Side-chain preferences of a minibinder against D,D-heptose 1,7-bisphosphate phosphatase

A surface built largely from loops, with acidic and basic side chains scattered among exposed backbone groups and a few nonpolar residues, poses a difficult chemical problem: a binder must make up for the water it displaces from each polar group. The site considered here, on bacterial D,D-heptose 1,7-bisphosphate phosphatase, was of this kind. All structures and binding outcomes were computational predictions, and none was checked by experiment.

Target sequence: MKKRLIFLDRDGVINEDFGYVSKIENFKFCKGVFEACKEFLKLGFEIVIVTNQSGIGRGYYTIDDFKDLTNHMLNEFKKENIDILKVYFCPHNPDLDCSCRKPKNGMVLEALSDFDIDLNNSWLIGDKLSDIECAKNANIPNRVLISEKDEKNEDYFIAKSLFDSLKYIKERYEI

Starting 64-residue minibinder: MTADGTLIEIYDAAGSLRKAVKKAVDSGEPVTEAQAEIIAANADDLKEAIREFLKDEGKEYLAQ

Structure prediction before any mutation:
């Protein structure tokens, strides 16, 4: 059976985003993230992370710094009994014409090469318009923007937090 | 990248700059050198996103 995935942005969705978060002491989980992820798993989703990390290409931090932070994040999820299936990242300077930096779909295409994914029943959740455009470019129809805006449109849902996004996901998959 | 893609990068970069400033101010303490460096980096990112948009529009002379 094909996997149903939640594709999560990291910065601004999982952790508080104040720019180029690279050190463990600066990594703060957003409120409600663990609770939301437990609900996603309970609903039969698996979770992947797709994150732009241009700080690596810019030289602000190293790939080893990113890997250390990622291992810390994954260990904190594991303490909550949350398994993250895989973390995808783009390390490139925005000046590079790569295929993986959101809004391009290269990280999602990599996930498609790794797993048999039911995209029509998968979701992408981010806090930037580049996340929404990434989902559109990858043919992921279920898109959530984390924002304080109230207006809904046909391209994406708006939620105030990752936990708030459950209102749309549960409505789709309730009996 | 398409013109829509470069406009999205500008919008997102402006949002990131706003967040960096807000984070530095919310503590009520003086802005540290490290916070100022992050704000400057985000401002440079915004300028670069605008430069890329201008290049795509054939107006890179404005980004000199």
């Amino acid at each position: 059976m094909k996997k149903r995935l939640i594709f999560l942005d990291r910065d601004g969705v999982i952790n508080e985003d104040f720019g180029y978060v690279s050190k463990i002491e600066n990594f703060k989980f957003c409120k409600g993230v663990f609770e939301a992820c437990k609900e996603f798993l309970k609903l039969g989703f698996e979770i992947v992370i797709v994150t732009n990390q241009s700080g690596i290409g810019r030289g602000y931090y190293t790939i080893d710094d990113f890997k250390d932070l990622t291992n810390h994040m994954l260990n904190e999820f594991k303490k909550e009994n949350i398994d993250i299936l895989k973390v995808y990242f783009c390390p490139h300077n925005p000046d590079l014409d790569c295929s993986c930096r959101k809004p391009k779909n290269g990280m999602v295409l990599e996930a498609l090469s790794d797993f048999d994914i039911d995209l029509n029943n998968s979701w992408l959740i981010g806090d930037k318009l580049s996340d929404i455009e990434c989902a559109k470019n990858a043919n992921i129809p279920n898109r959530v923007l984390i924002s304080e805006k109230d207006e809904k449109n046909e391209d994406y849902f708006i939620a105030k937090s990752l936990f708030d996004s459950l209102k749309y996901i549960k409505e789709r998959y309730e009996i | 990248m398409t013109a829509d893609g470069t406009l999205i990068e500008i919008y997102d970069a402006a949002g990131s700059l706003r967040k960096a400033v807000k984070k530095a101010v919310d503590s009520g303490e003086p802005v540290t050198e490290a916070q100022a460096e992050i704000i400057a980096a985000n401002a440079d990112d915004l300028k670069e996103a605008i430069r890329e948009f201008l290049k795509d529009e054939g107006k890179e002379y404005l980004a000199q």

The binder met the target through two helices. Each mutant was made from the working design, meaning the best sequence up to that point, and was compared with it.

The p.Asp12His/p.Lys23Trp mutant was predicted to impair binding. In the first helix, binder Asp12 had rested against target Lys128 and formed hydrogen bonds to Ser130 and to the backbone of Leu129 and Ser130. Binder Lys23 had paired with target Glu16 and lain against Phe18. The mutant could not be placed reliably on the target, so its contacts were unknown and neither swap could be blamed alone.

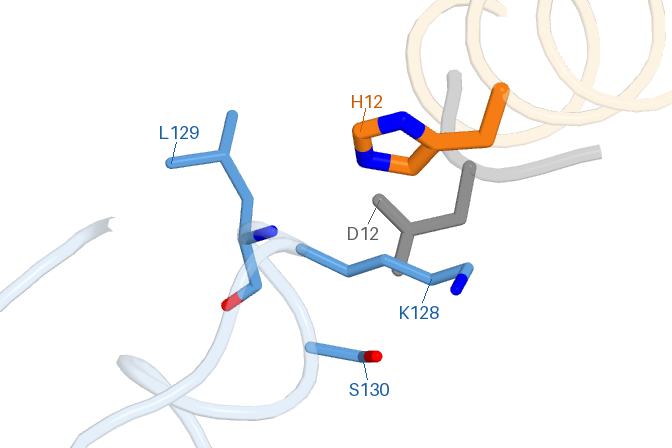
The p.Asp12His swap beside target Lys128, Leu129 and Ser130, with the old side chain in gray, the new one in orange and target residues in blue. The close-ups each come from a single predicted structure, whose polar contacts are dashed; the text counts only contacts that most of the models share.

With p.Asp12Leu alone, computed binding went down sharply, and again no dependable bound structure emerged. Leucine resembles aspartate in size and branching, but its side chain cannot accept hydrogen bonds. This suggested that binder position 12 mattered for its polar bonds to target Leu129 and Ser130, which shape alone could not replace.

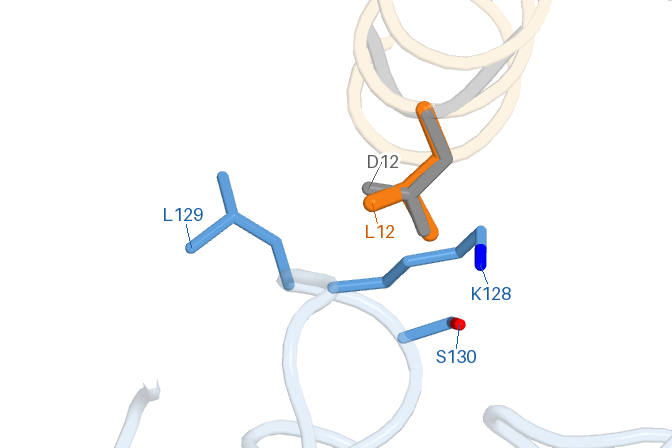
The p.Asp12Leu swap, overlaid on the earlier design's pose, with target Lys128, Leu129 and Ser130.

For p.Ile38Trp/p.Asp45Phe, in the second helix, predicted affinity was much lower. Binder Ile38 had sat against target Gly19, while binder Asp45 had made a hydrogen bond to target Tyr20 and a salt bridge to Arg58. Crowding by tryptophan and loss of the carboxylate were both plausible causes, but the mutant's placement was too uncertain to tell. The starting sequence remained the working design.

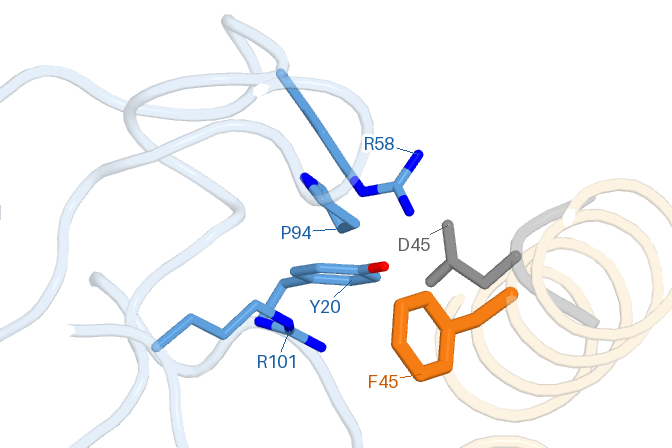
The p.Asp45Phe swap with target Tyr20, Arg58, Pro94 and Arg101.

The p.Asp4Lys/p.Glu48Ala mutant was predicted to improve binding. Binder Asp4 had lacked a stable partner, whereas Lys4 lay against target Glu133 and formed a salt bridge with it, despite the nearby positive charge of target Lys136. Alanine at binder position 48 removed a carboxylate that had been close to target Asp95. Either swap could have improved the charge match, apparently enough to outweigh the loss of the bridge between binder Lys23 and target Glu16. Both were carried forward.

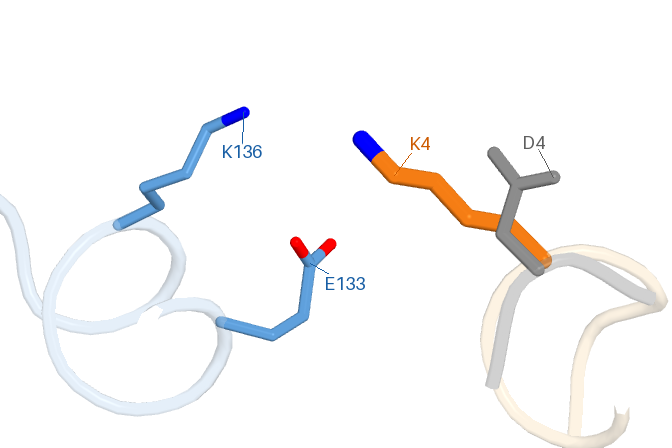
The p.Asp4Lys swap with target Glu133 and Lys136.

After p.Lys23Arg, computed binding went up. Arginine kept the lysine's contact with target Phe18 and added hydrogen bonds to the backbone of target Asp17 and Phe18. Its guanidinium group offers several donors in one plane, which probably suited the carbonyls of this loop. The swap joined the working design.

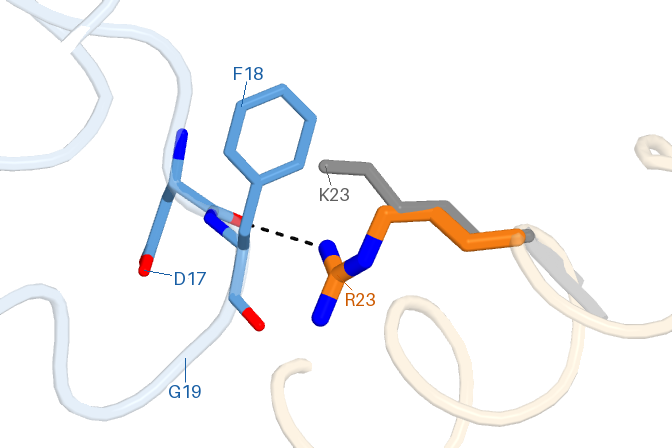
The p.Lys23Arg swap with target Asp17, Phe18 and Gly19.

The p.Ala20Phe/p.Glu52Leu mutant had higher predicted affinity. Binder Ala20 had made no lasting contact, but the phenylalanine ring spread across target Asp17, Phe18 and Gly19. Binder Leu52 only grazed target Pro94, yet it removed another negative charge from beside Asp95. Meanwhile, binder Lys19 moved its salt bridge from target Asp127 to Asp17, binder Glu9 gained contact with target Pro103, and binder Arg23 ceased to lie against target Phe18. Added packing and reduced repulsion may both have contributed, and both swaps were retained.

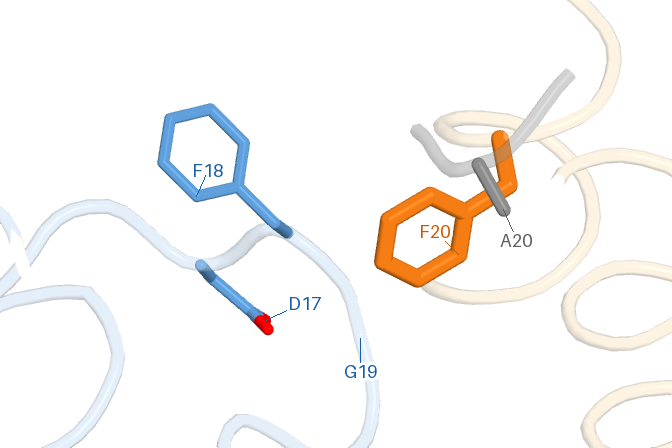
The p.Ala20Phe swap with target Asp17, Phe18 and Gly19.

The combination p.Lys19Arg/p.Phe20Val was predicted to impair binding and was set aside. Binder Arg19 reproduced the lysine's situation, bridging to target Asp17 near the like charge of Lys128. Binder Val20, however, hardly reached target Phe18. Lost coverage of the loop was the likelier cause, although the swaps were not tested separately.

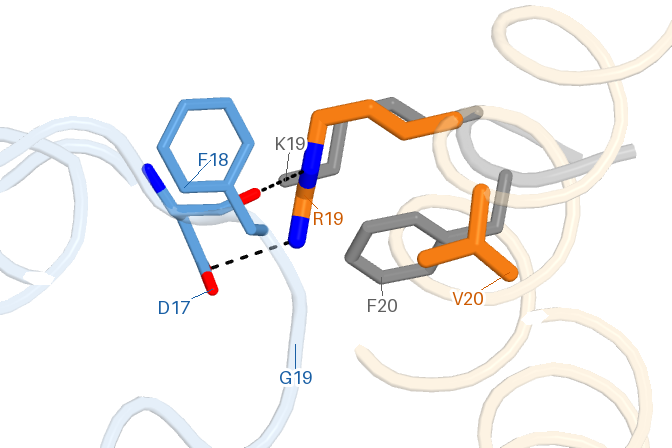
The p.Lys19Arg/p.Phe20Val swaps with target Asp17, Phe18 and Gly19.

With p.Phe20Arg/p.Ile38Leu, computed binding went down. Binder Leu38 met target Gly19 as isoleucine had. Binder Arg20 exchanged the ring's packing for a salt bridge and a backbone hydrogen bond to target Asp17, while binder Lys19 lost its own bridge to that residue. The new ion pair thus seemed merely to replace an existing one, at the cost of a broad contact. Neither swap was kept.

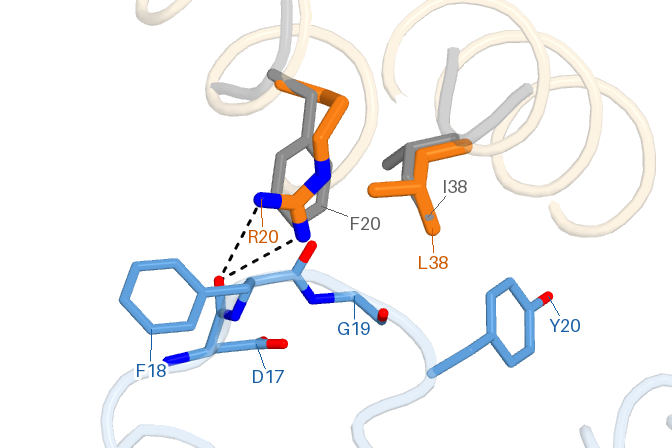
The p.Phe20Arg/p.Ile38Leu swaps with target Asp17, Phe18, Gly19 and Tyr20.

The p.Lys55Arg swap left predicted affinity essentially unchanged and was not adopted. Binder Lys55, in the second helix, had no consistent partner, whereas arginine reached target Asp97 and formed a salt bridge. Surface ion pairs often barely repay the cost of shedding water and immobilizing a long side chain, which may explain the lack of benefit.

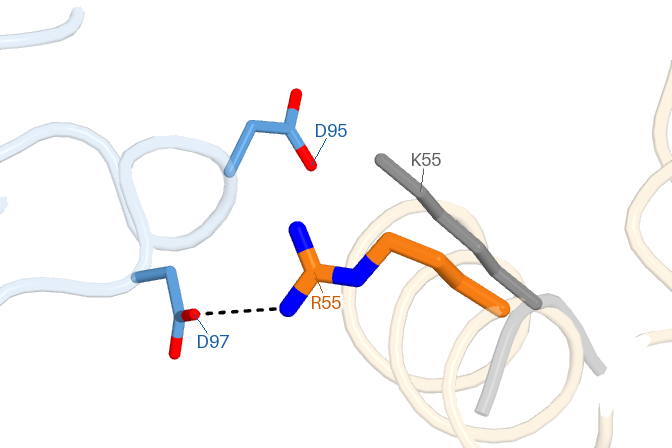
The p.Lys55Arg swap with target Asp95 and Asp97.

The p.Met1Ala/p.Asp12Ser/p.Asp44Ser mutant was predicted to impair binding severely. Binder Ser12 kept the backbone hydrogen bonds to target Leu129 and Ser130, but lost the additional bond to Ser130 and the packing against Leu129. Shortening binder Met1 removed its contact with target Pro103 and Lys104, and binder Lys4 disengaged from target Glu133. New contacts, including a hydrogen bond from binder Ser44 to target Arg58, did not compensate. The result fitted a need for aspartate at position 12, though the amino-terminal losses could also have mattered. The mutant was discarded.

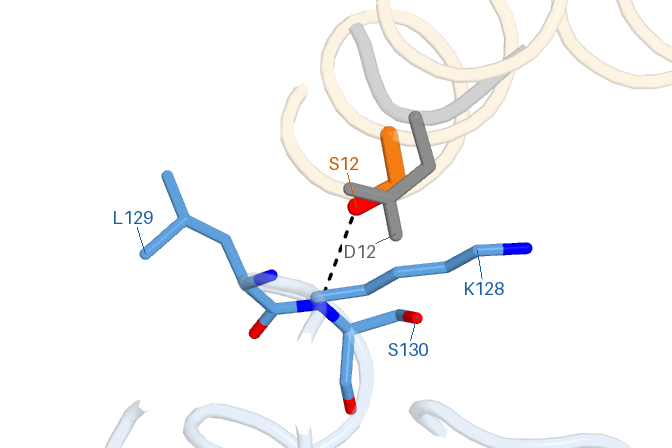
The p.Asp12Ser swap with target Lys128, Leu129 and Ser130.

For p.Lys19Tyr/p.Phe20Ser/p.Asp45Phe, predicted affinity was far lower, and the working design stood. Binder Tyr19 lost the salt bridge to target Asp17, binder Ser20 left the loop uncovered, and binder Arg23 lost its bond to the Asp17 backbone while regaining contact with Phe18. Binder Phe45 settled against target Arg58, Pro94 and Arg101, but without the aspartate's polar bonds to Tyr20 and Arg58. The new packing apparently could not offset losses on both helices.

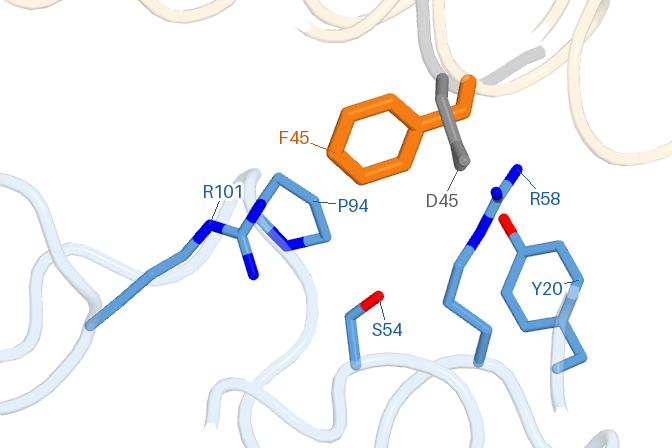
The p.Asp45Phe swap with target Tyr20, Ser54, Arg58, Pro94 and Arg101.

With p.Ala34Glu/p.Ala48Glu/p.Lys55Arg, computed binding stayed about level. Binder Glu34 and Arg55 only brushed target Asn26 and Asp95, respectively, and binder Glu48 again placed a negative charge near Asp95. Either that repulsion was mild or other changes masked it, such as the restored bridge from binder Lys19 to target Asp127. The mutant was not taken forward.

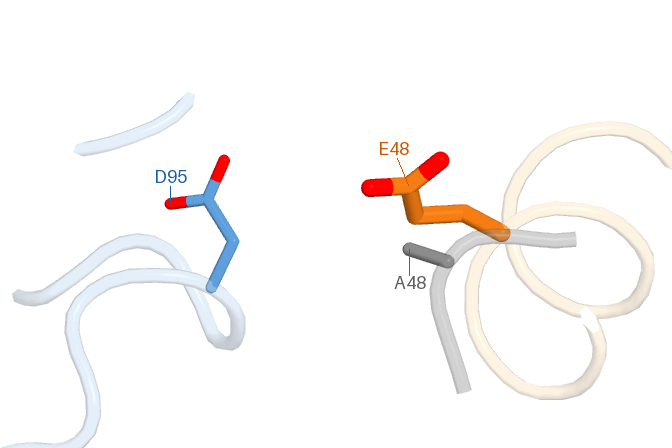
The p.Ala48Glu swap with target Asp95.

The p.Ala41Leu/p.Asp45Tyr/p.Ala48Tyr mutant had lower predicted affinity and was dropped. Binder Leu41 touched the same target residues as alanine, Tyr20 and Tyr60, and binder Tyr48 gained a hydrogen bond to target Asp95. Binder Tyr45 lay against target Arg58 and Pro94 but gave up the aspartate's salt bridge and hydrogen bond. Every mutant with an aromatic residue at position 45 had fared poorly, which suggested a preference for the carboxylate, although each carried other swaps.

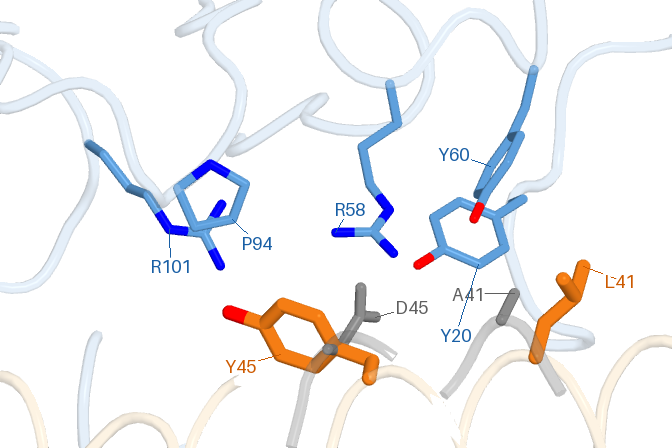
The p.Ala41Leu/p.Asp45Tyr swaps with target Tyr20, Arg58, Tyr60, Pro94 and Arg101.

The combination p.Thr6Arg/p.Ala34Glu/p.Lys55Arg was predicted to improve binding and became the working design. None of the replaced residues had engaged the target consistently. Binder Arg6 and Arg55 now both formed salt bridges to target Asp97, one from each helix, although Arg6 also approached target Lys104. Binder Glu34 stayed free. In addition, binder Arg51 gained a hydrogen bond to the backbone of target Asp95, and binder Leu52 came against target Asp97. Since the other two swaps had appeared in neutral mutants, Arg6 was a likely contributor, but it was never tested alone.

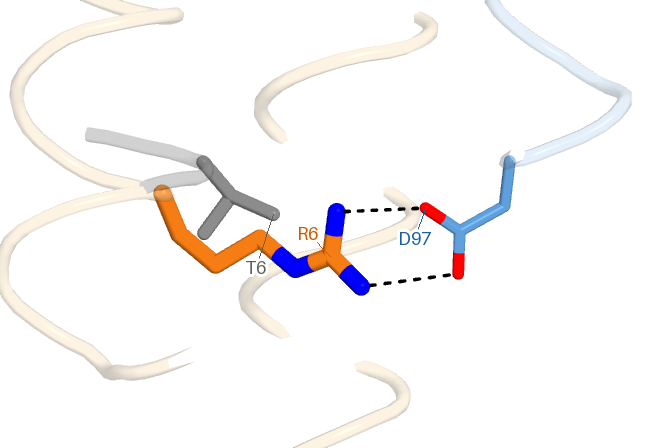
The p.Thr6Arg swap with target Asp97.

After p.Ile8Arg, computed binding went down steeply, and isoleucine was kept. Binder Ile8 had nestled against target Leu129, Ser130 and Glu133. Arginine formed salt bridges to target Glu133 and Asp155, but lost the Ser130 contact and came near Lys136. Binder Lys4 shifted from target Glu133 to Asp155, and binder Phe20 lost contact with target Asp17. A compact nonpolar group evidently fitted this target helix better than a long cation, which may have competed with Lys4.

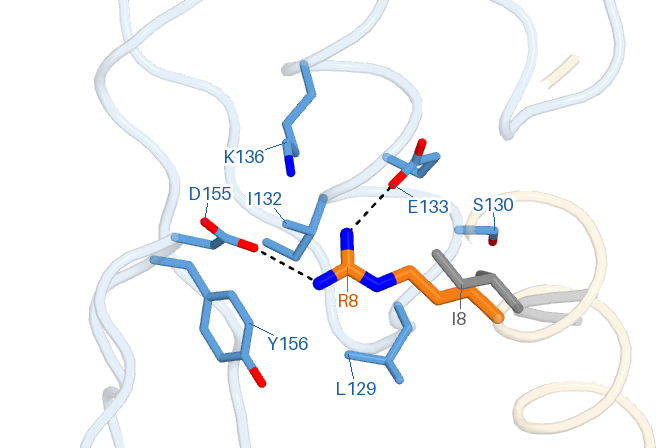
The p.Ile8Arg swap with target Leu129, Ser130, Glu133, Lys136, Asp155 and neighboring residues.

The p.Glu9Lys/p.Asp44Gly mutant was predicted to impair binding greatly and was rejected. Binder Lys9 still touched target Pro103, but put a positive charge beside Arg101 where there had been a salt bridge. Binder Arg51 also lost its bonds to target Asp95. Binder position 44 made only marginal contact with target Arg58 before and after, though glycine can destabilize a helix. Charge repulsion was the most direct explanation, but it was not isolated.

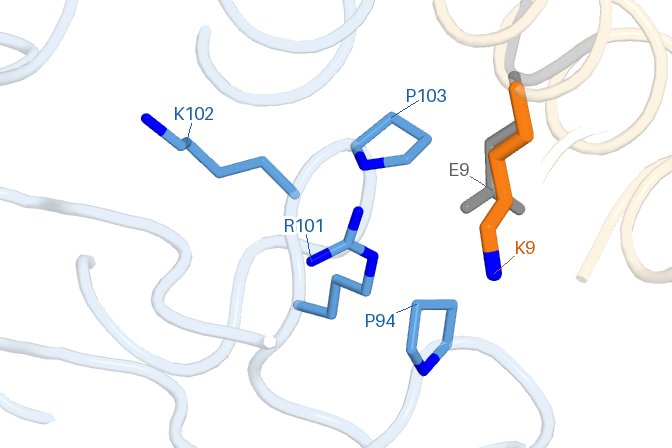
The p.Glu9Lys swap with target Pro94, Arg101, Lys102 and Pro103.

For p.Lys4Tyr/p.Glu9Val/p.Lys19Asn, predicted affinity was about the same, and the working design was retained. Binder Tyr4 and Val9 kept contact with target Glu133 and Pro103, respectively, while binder Asn19 found no regular partner. The salt bridges to target Glu133, Arg101 and Asp17 all disappeared, as did the like-charge approaches to Lys136 and Lys128. The contacts did not fully explain this tolerance, but it suggested that removing the charge at binder position 9 cost less than reversing it.

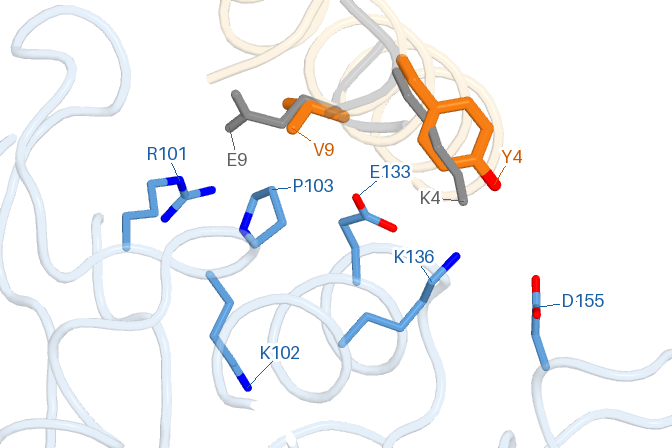
The p.Lys4Tyr/p.Glu9Val swaps with target Arg101, Lys102, Pro103, Glu133, Lys136 and Asp155.

The best design overall carried p.Asp4Lys/p.Thr6Arg/p.Ala20Phe/p.Lys23Arg/p.Ala34Glu/p.Glu48Ala/p.Glu52Leu/p.Lys55Arg. Its interface was modelled with confidence, and its predicted affinity was far higher than that of the starting design.

Final sequence: MTAKGRLIEIYDAAGSLRKFVKRAVDSGEPVTEEQAEIIAANADDLKAAIRLFLRDEGKEYLAQ

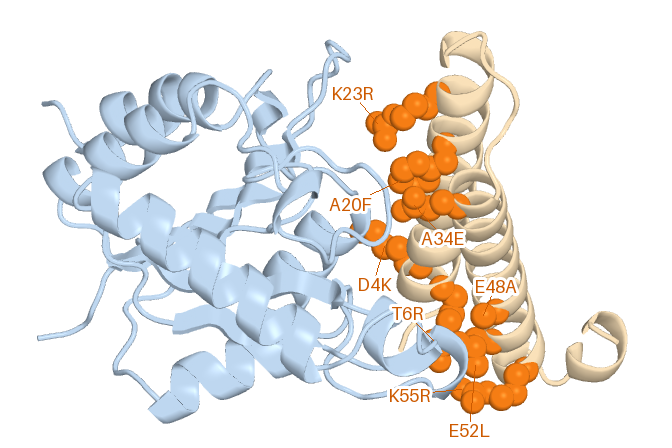
The whole final complex, with the target in pale blue, the binder in pale orange and side chains that differ from the start as orange spheres.

Taken together, the predictions favored a first helix with aspartate at position 12, bonded to target Leu129 and Ser130, and a compact hydrophobic residue such as isoleucine at position 8. Along the target loop from Asp17 to Gly19, they favored phenylalanine at binder position 20 for coverage and arginine at 23 for backbone hydrogen bonding. Single swaps supported the choices at positions 8, 12 and 23. On the weaker evidence of combined swaps, the predictions also favored binder Asp45 opposite target Arg58, uncharged residues at binder positions 48 and 52 near target Asp95, binder arginines at 6 and 55 around target Asp97, and a side chain at binder position 4 able to reach target Glu133. They argued against replacing binder Asp12, and against arginine at 8, a positive charge at 9, small or charged residues at 20 and aromatic rings at 45. Extra salt bridges brought no predicted gain where they came at the expense of well-fitted nonpolar side chains.